Nanobody edits against a Spirochaetales glutaredoxin

Target, glutaredoxin from a Spirochaetales bacterium: MFEQVEFTAVPGTKTEHDIAILALSTCGFCKRGMEFLQAQHFAYRFIYLDLIPPELKQKVKEEFKAKFQSSLSYPALVLDRQKMTIGFIKRQWEELLGISTEEIPEVLPSDGTEVD

Starting nanobody: QVKLQESGGGLVQPGESLTLSCAVSVRLDDINIVGWYRQAPGKQREMVASINYGGGTEYLDSVKGRFTVSRDNTKNTVKLQMNSLKPEDTAIYYCNAKALLGGELKNYWGQGTQVTVSS

Modelled complex:
Amino acid sequence: MFEQVEFTAVPGTKTEHDIAILALSTCGFCKRGMEFLQAQHFAYRFIYLDLIPPELKQKVKEEFKAKFQSSLSYPALVLDRQKMTIGFIKRQWEELLGISTEEIPEVLPSDGTEVD
Amino acid sequence: QVKLQESGGGLVQPGESLTLSCAVSVRLDDINIVGWYRQAPGKQREMVASINYGGGTEYLDSVKGRFTVSRDNTKNTVKLQMNSLKPEDTAIYYCNAKALLGGELKNYWGQGTQVTVSS
């Protein structure tokens, strides 16, 4: 999935999941989502789709829609190539990642979906 | 379980305005996208307007400049302001929410509210 594009790997001690972040380089909620992953010590990989050729970005959008029956919005979290959510909604990211509700510094506002 | 209840439909004359409201049973902070769809007799349901978690909006081309979608997090509602209504806007209007349940993004639908613009 998404094999035609190159992701940037970010190390972390929690390596149980393949966490892929589809993002835009100018997206504040994308940054907040990745900061959340880093604070939780997850290894993840990301790509800024606004920084790759438009035809490759379009192929990623088409592949995302074909797999998940949903239009891509940013950030998108893709978990283990099987599950996803769009936007940085902290409770949804916690649910997908299997983490308990804890006191986590609020990054927010909690609205976090950006479209191109 | 997300529950949606539309209100504000009715019968109006061409050129008049209506405001539709969608009451949402969970916090809007937990909803990825809320959209308004409409279905006229004999036609397919079509997206009219949507507003996402981050405030980004999309509109059907034929309603741009006449319709405005907005969120009211205080009242936990999404509104559709419909100005300069035309007979072709006559339809049942449905609220839709996209939200995560069990690791999948699910669609939730209201029962709809009738908007009739006399011809």

The site spans a target strand (M84 to I86), the following loop and a helix bearing Q92 and L96. The nanobody's CDR1 meets the strand, loop and helix, CDR2 the loop, and CDR3 the strand and helix. Numbering is sequential along each chain, and edits are always to the nanobody. Every structure and binding outcome here is predicted rather than measured.

1. Y53H/G102R. In CDR2, Y53 lies against target F88 and I89 and hydrogen-bonds to the F88 backbone; G102 in CDR3 grazes target E95. Predicted binding is essentially unchanged, and the starting design remains the running best. H53 keeps only I89, but the pose shifts and binder N52 bonds to target S73, perhaps compensating.

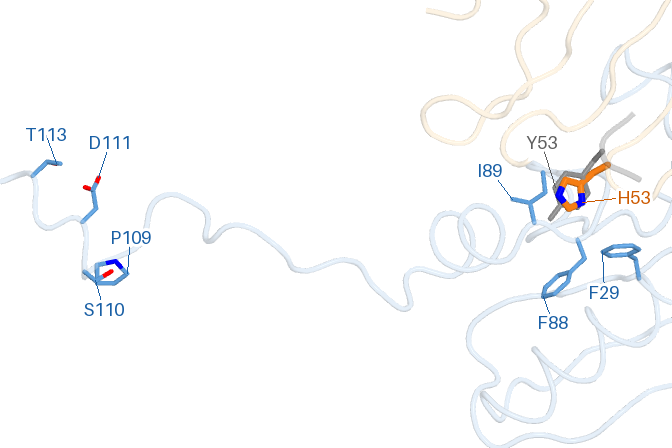
Y53H near target F29, F88 and I89, with the old side chain gray, the new one orange and target residues blue. Dashes in these pictures mark polar contacts in a single prediction; some don't hold up in repeat predictions, and the text doesn't count them.

2. D29E/L100V/L101Y. D29 in CDR1 brushes target I89; in CDR3, L100 rests on target T85, Q92 and L96, while L101 has no steady partner. Predicted binding is greatly improved, making this the running best. V100 trades L96 for M84, Y101 grazes E95, and binder G103 pairs backbones with M84. That pairing may outweigh the contacts lost by binder N32 and L105, though no single edit can be credited.

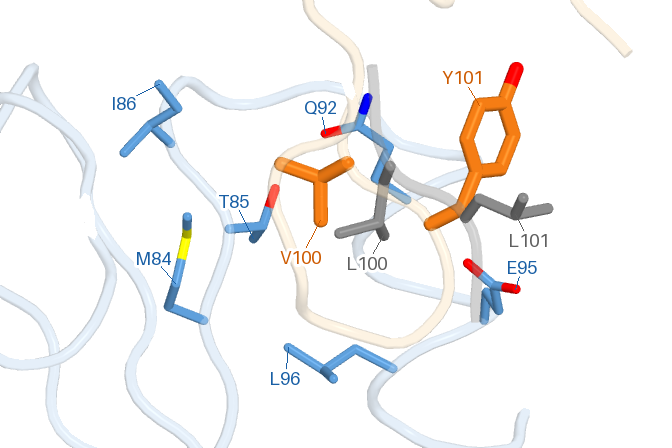
L100V/L101Y with target M84, T85, Q92, E95 and L96.

3. D30I/Y53D/G103P/E104R. D30 forms a salt bridge with target R91 and a backbone bond to Q92. Y53 contacts target F29 and G87 to I89, G103 pairs with M84, and E104 skims it. The calculation strongly disfavors the variant and finds no reliable placement. Lost charge pairing, lost ring contacts or proline's missing backbone NH could each contribute.

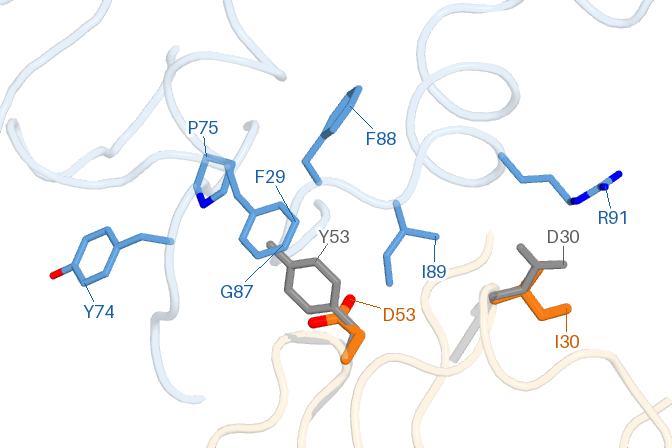
Y53D/D30I overlaid on the earlier pose, near target F29, F88, I89 and R91.

4. Y53H/V100L. Y53 bonds to the target F88 backbone and touches F29, G87 and I89; V100 sits against M84, T85 and Q92. The variant is far less likely to bind, by the model. In a shifted pose, H53 loses F88 and G87, L100 loses M84, and binder G103 comes unpaired. New bonds from binder N32 and N52 apparently fail to compensate.

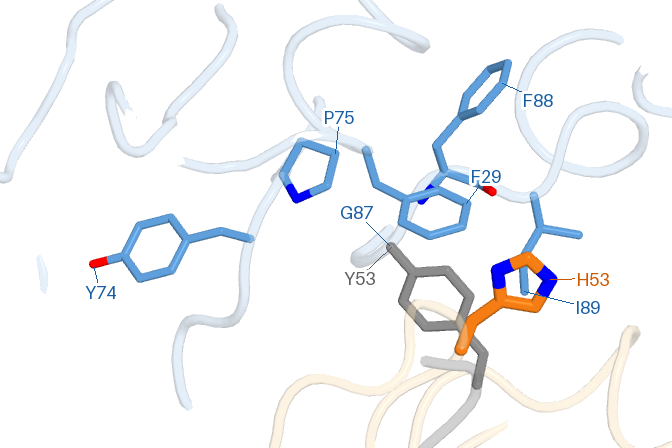
Y53H beside target F29, G87, F88 and I89.

5. E29R/D30Y/I31A/Y53F. E29 and I31 brush target I89, D30 pairs with R91, and Y53 bonds to the F88 backbone. These edits are predicted to impair binding severely, leaving no dependable pose. CDR1 turns more positive near R91 and position 53 loses its hydroxyl; either might matter.

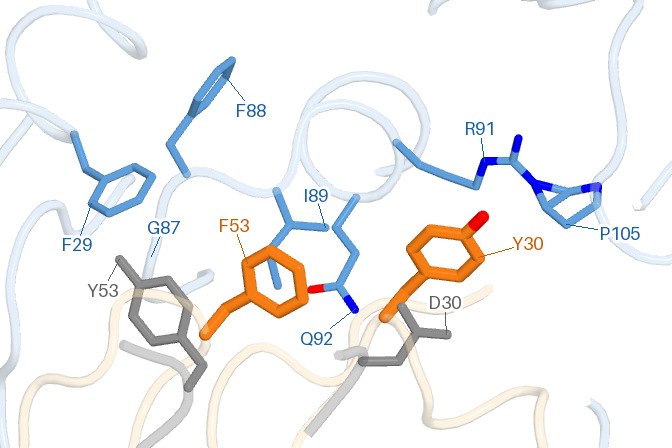
Y53F/D30Y with target F29, F88, I89, R91 and Q92.

6. E29D/N52F. E29 lightly contacts target I89, and N52 in CDR2 has no lasting contact. Predicted binding is about the same, so the running best stands. F52 settles against target S73, a gain possibly offset as binder N32 leaves I89 and binder G102 loses a backbone bond to E95.

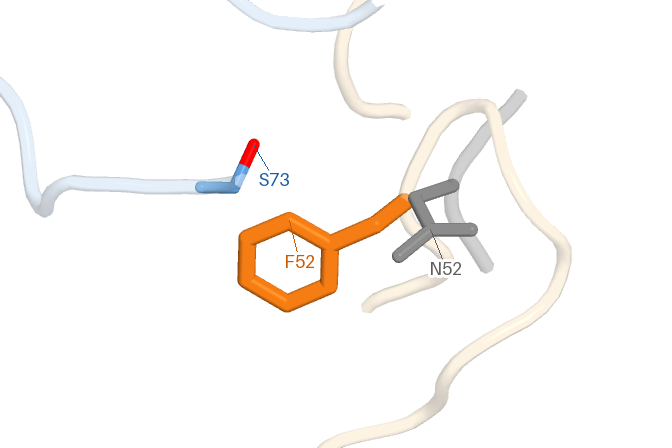
N52F next to target S73.

7. E29D/Y53F/G103Y. E29 skims target I89, Y53 bonds to the F88 backbone, and G103 pairs with M84. Predicted binding is sharply reduced, with no trustworthy pose. E29D was tolerated in trial 6, so suspicion falls on the lost hydroxyl or on a bulky ring replacing flexible glycine.

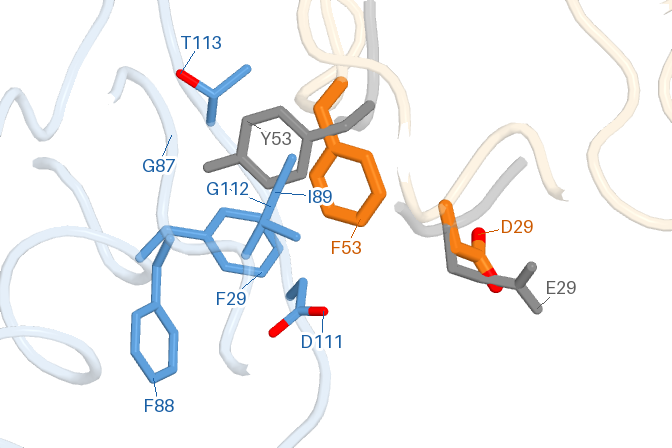
Y53F/E29D near target F29, G87, F88 and I89.

8. A99P/G103N/L105F. All in CDR3, A99 grazes target Q92, G103 pairs with M84, and L105 rests on loop residue S70. The variant is disfavored by the calculation. The pose moves: P99 makes a backbone bond to Q92 and N103 bonds to E95, but F105 finds no partner. Losing the M84 pairing and binder Y53's contact with target F29 may cost more than the new bonds return.

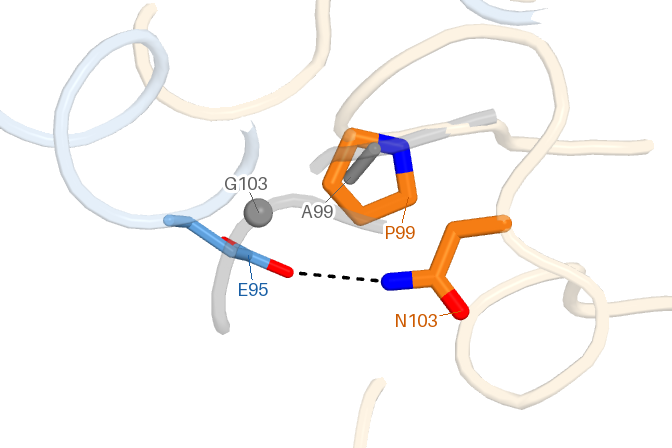
G103N/A99P near target E95, with the old binder overlaid on the new pose.

9. E29D/N52F/Y53H/V100L. E29 brushes target I89, N52 lacks a stable partner, Y53 meets F29 and G87 to I89, and V100 touches M84, T85 and Q92. Predicted binding is improved, and this becomes the running best. F52 spreads over target S71, S73 and I86, H53 keeps F29, G87 and I89, and L100 reaches L96. Binder E58 bonds to S71 and binder N32 to T85, while the R91 salt bridge disappears. This set merges trials 4 and 6, neither a gain alone, so the edits seem interdependent: the smaller ring at 53 may let F52 seat more fully.

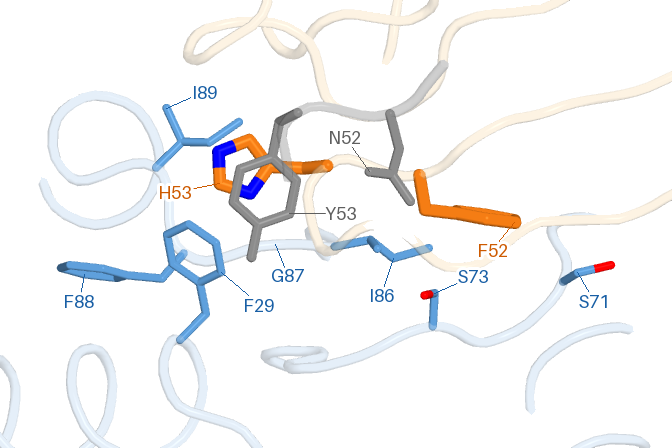
Y53H/N52F with target F29, S71, S73, I86, G87 and I89.

10. F52L/H53Y/E58D. F52 covers target S71, S73 and I86, H53 lies against F29, G87 and I89, and E58 bonds to S71. The model rates the variant much less likely to bind and cannot place it with confidence. Leucine offers no flat face and aspartate has less reach, which may undo the CDR2 fit.

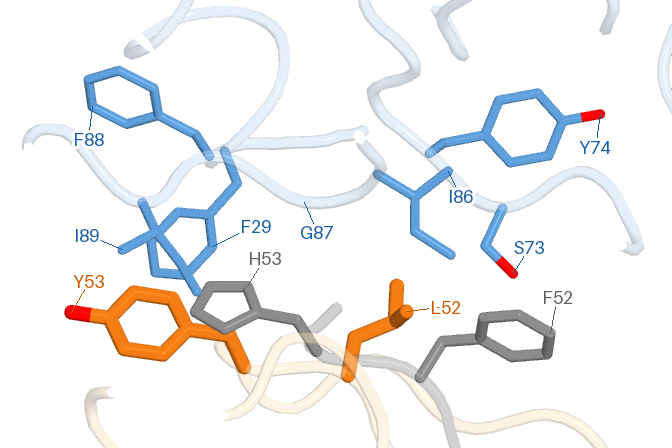
H53Y/F52L near target F29, S73, I86 and I89.

11. I31V/A99R. I31 skims target I89, and A99 has no consistent contact. The variant is favored by the calculation and takes over as the running best. V31 and R99 only graze I89 and Q92, respectively, but binder L100 gains T85 and binder L105 gains M84. The benefit may be indirect, from CDR3 settling against the strand.

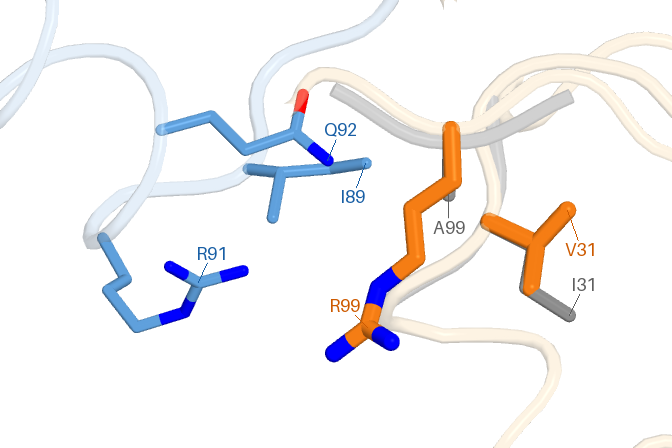
I31V/A99R with target I89, R91 and Q92.

12. G54F/E58T/G102F. G54 in CDR2 brushes target F29 and Y74, E58 bonds to S71, and G102's backbone bonds to E95. Predicted binding drops steeply. F54 meets F29 and F102 leans on E95, but the pose shifts: T58 misses S71, binder H53 leaves F29 and binder F52 leaves I86. The added bulk may displace better contacts.

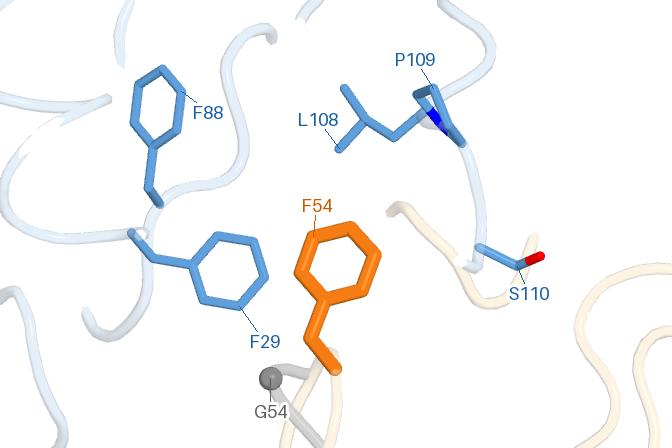
G54F near target F29 and F88, with the old binder overlaid on the new pose.

13. D30N/N32A/I33T. D30's backbone bonds to target Q92; N32 bonds to T85, Q92 and the I86 backbone; I33 grazes S70 and I86. The calculation strongly disfavors the set and yields no credible pose. Alanine cannot make N32's side-chain bonds, a plausible cause.

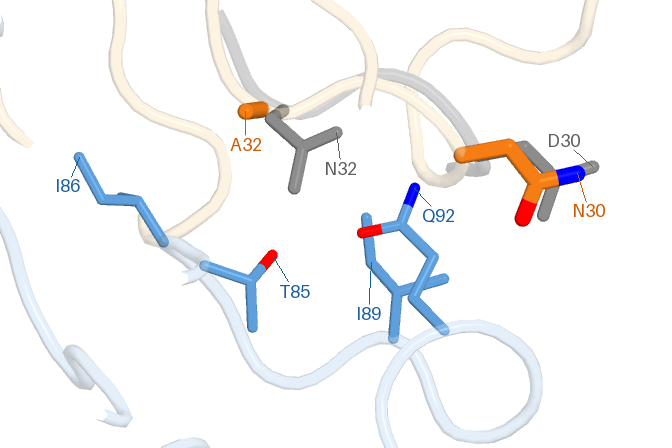
N32A/D30N overlaid on the earlier pose, with target T85, I86, I89 and Q92.

14. D29M/H53M. D29 lightly touches target I89, and H53 sits against F29, G87 and I89. The pair is predicted to impair binding greatly, and the placement becomes uncertain. Flexible methionine may replace a flat ring poorly, though the charge lost at 29 could also count.

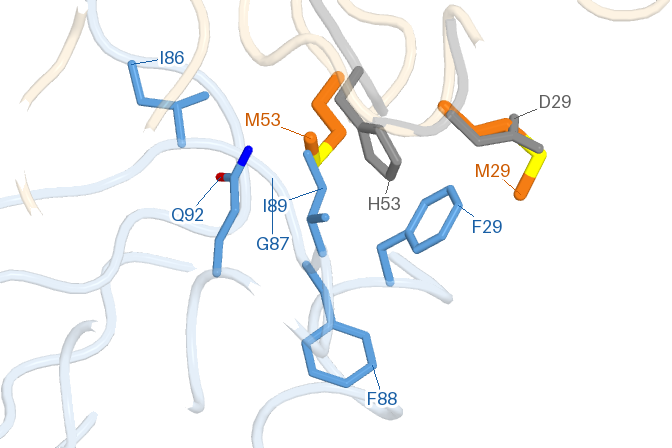
H53M/D29M overlaid on the earlier pose, near target F29, G87 and I89.

15. D30N/N32D/G102N. D30 and G102 make backbone bonds to target Q92 and E95, respectively, and N32 bonds to T85, I86 and Q92. Predicted binding is greatly reduced, with no settled pose. Aspartate matches asparagine's size but lacks its donor group, so it may break this network; D30N, shared with trial 13, is also suspect.

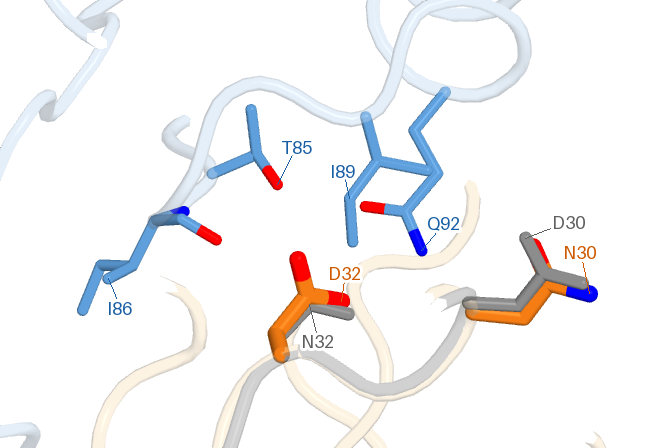
N32D/D30N overlaid on the earlier pose, with target T85, I86 and Q92.

16. G56L/G102A/L105I. G56 in CDR2 skims target S73, G102 bonds to E95, and L105 rests on M84. By the model, the variant is far less likely to bind. Those contacts all persist, while binder H53 loses G87 and binder F52 gains S71. Such small changes do not explain the drop.

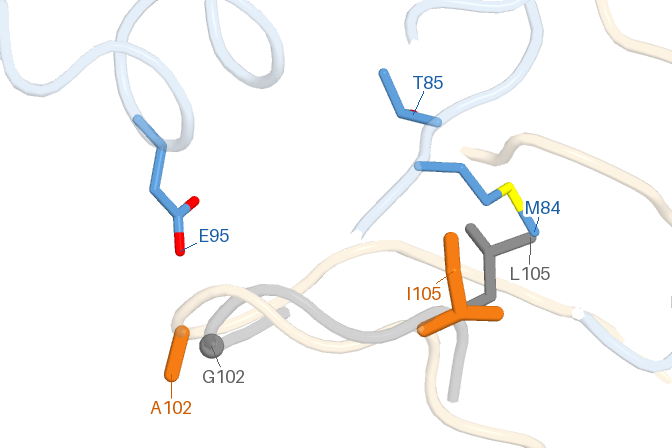
L105I/G102A with target M84, T85 and E95.

17. H53Y/G102R. H53 touches target F29, G87 and I89, and G102's backbone bonds to E95. Predicted binding is reduced. Y53 loses G87 without regaining the F88 bond, and R102 gives up E95, only grazing target K83. Tyrosine may fit less well alongside binder F52, but the edits cannot be separated.

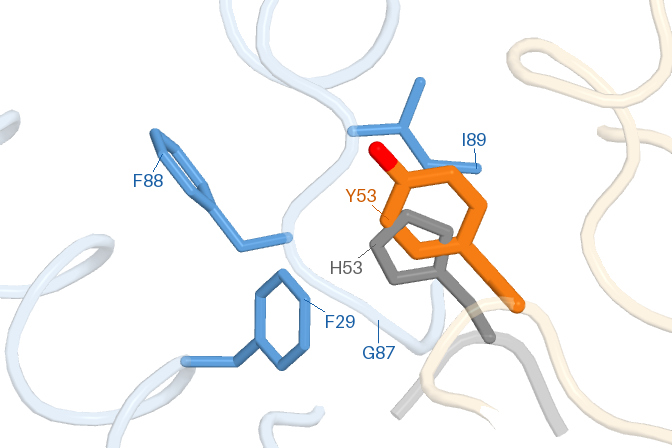
H53Y beside target F29, G87, F88 and I89.

18. D30Y/F52W/G56Y/Y101N. D30's backbone bonds to target Q92, F52 covers S73 and I86, G56 brushes S73, and Y101 skims E95. The variant is strongly disfavored by the calculation. Y30 adds target R91 and E106, W52 keeps F52's partners, and Y56 and N101 hold nothing steadily. Binder G103 pairs with M84 again, but the bonds to S71 and E95 vanish, as does the G87 contact, perhaps through crowding in CDR2.

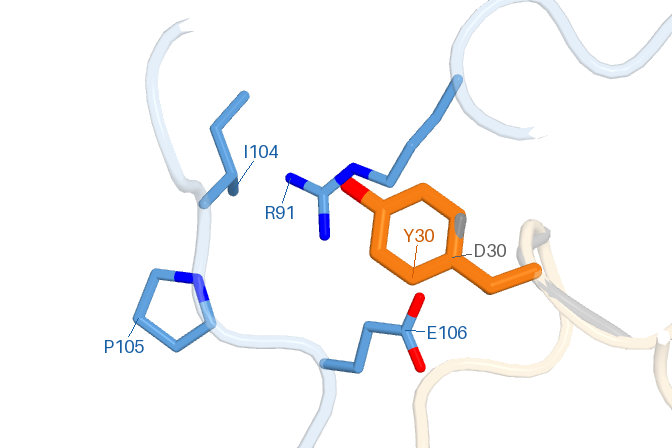
D30Y near target R91, P105 and E106, with the old binder overlaid on the new pose.

The best design overall comes from trial 11 and carries I31V/N52F/Y53H/A99R/L101Y relative to the start. Its predicted binding is greatly improved, and its interface is modelled with confidence.

Final nanobody: QVKLQESGGGLVQPGESLTLSCAVSVRLDDVNIVGWYRQAPGKQREMVASIFHGGGTEYLDSVKGRFTVSRDNTKNTVKLQMNSLKPEDTAIYYCNAKRLYGGELKNYWGQGTQVTVSS

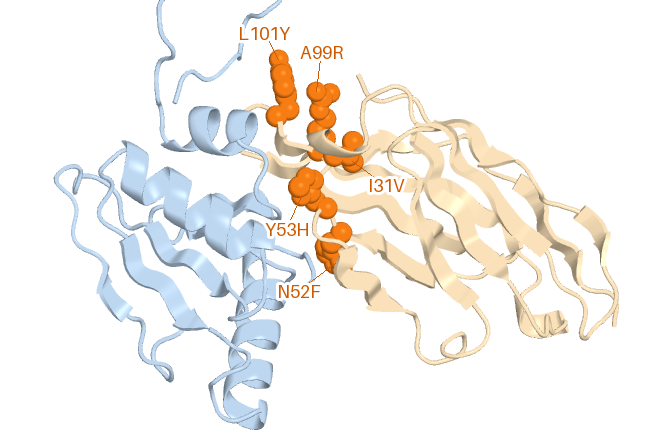
The final complex, with the target pale blue, the binder pale orange and side chains that differ from the start as orange spheres.

The predictions favor a binder that holds the target's strand, flanking loops and helix together. At the centre, they favor an amide at binder 32, bonding to target T85, I86 and Q92. In CDR2 they favor compact rings, F52 over target S73 and I86 and H53 against target F29, G87 and I89, with E58 long enough to reach S71. In CDR3 they favor aliphatic side chains, L100 on target T85, Q92 and L96 and L105 on M84. Binder D30 and G102 contribute backbone bonds to Q92 and E95, while a salt bridge to R91 appears dispensable.

The predictions argue against replacing binder D30 or N32, removing the ring at 53, or adding side chains at glycines 54, 56 and 103 and, less consistently, 102. Each was tried only alongside other edits, so these cautions are inferences, and an edit disfavored in one setting can belong to a favored combination in another.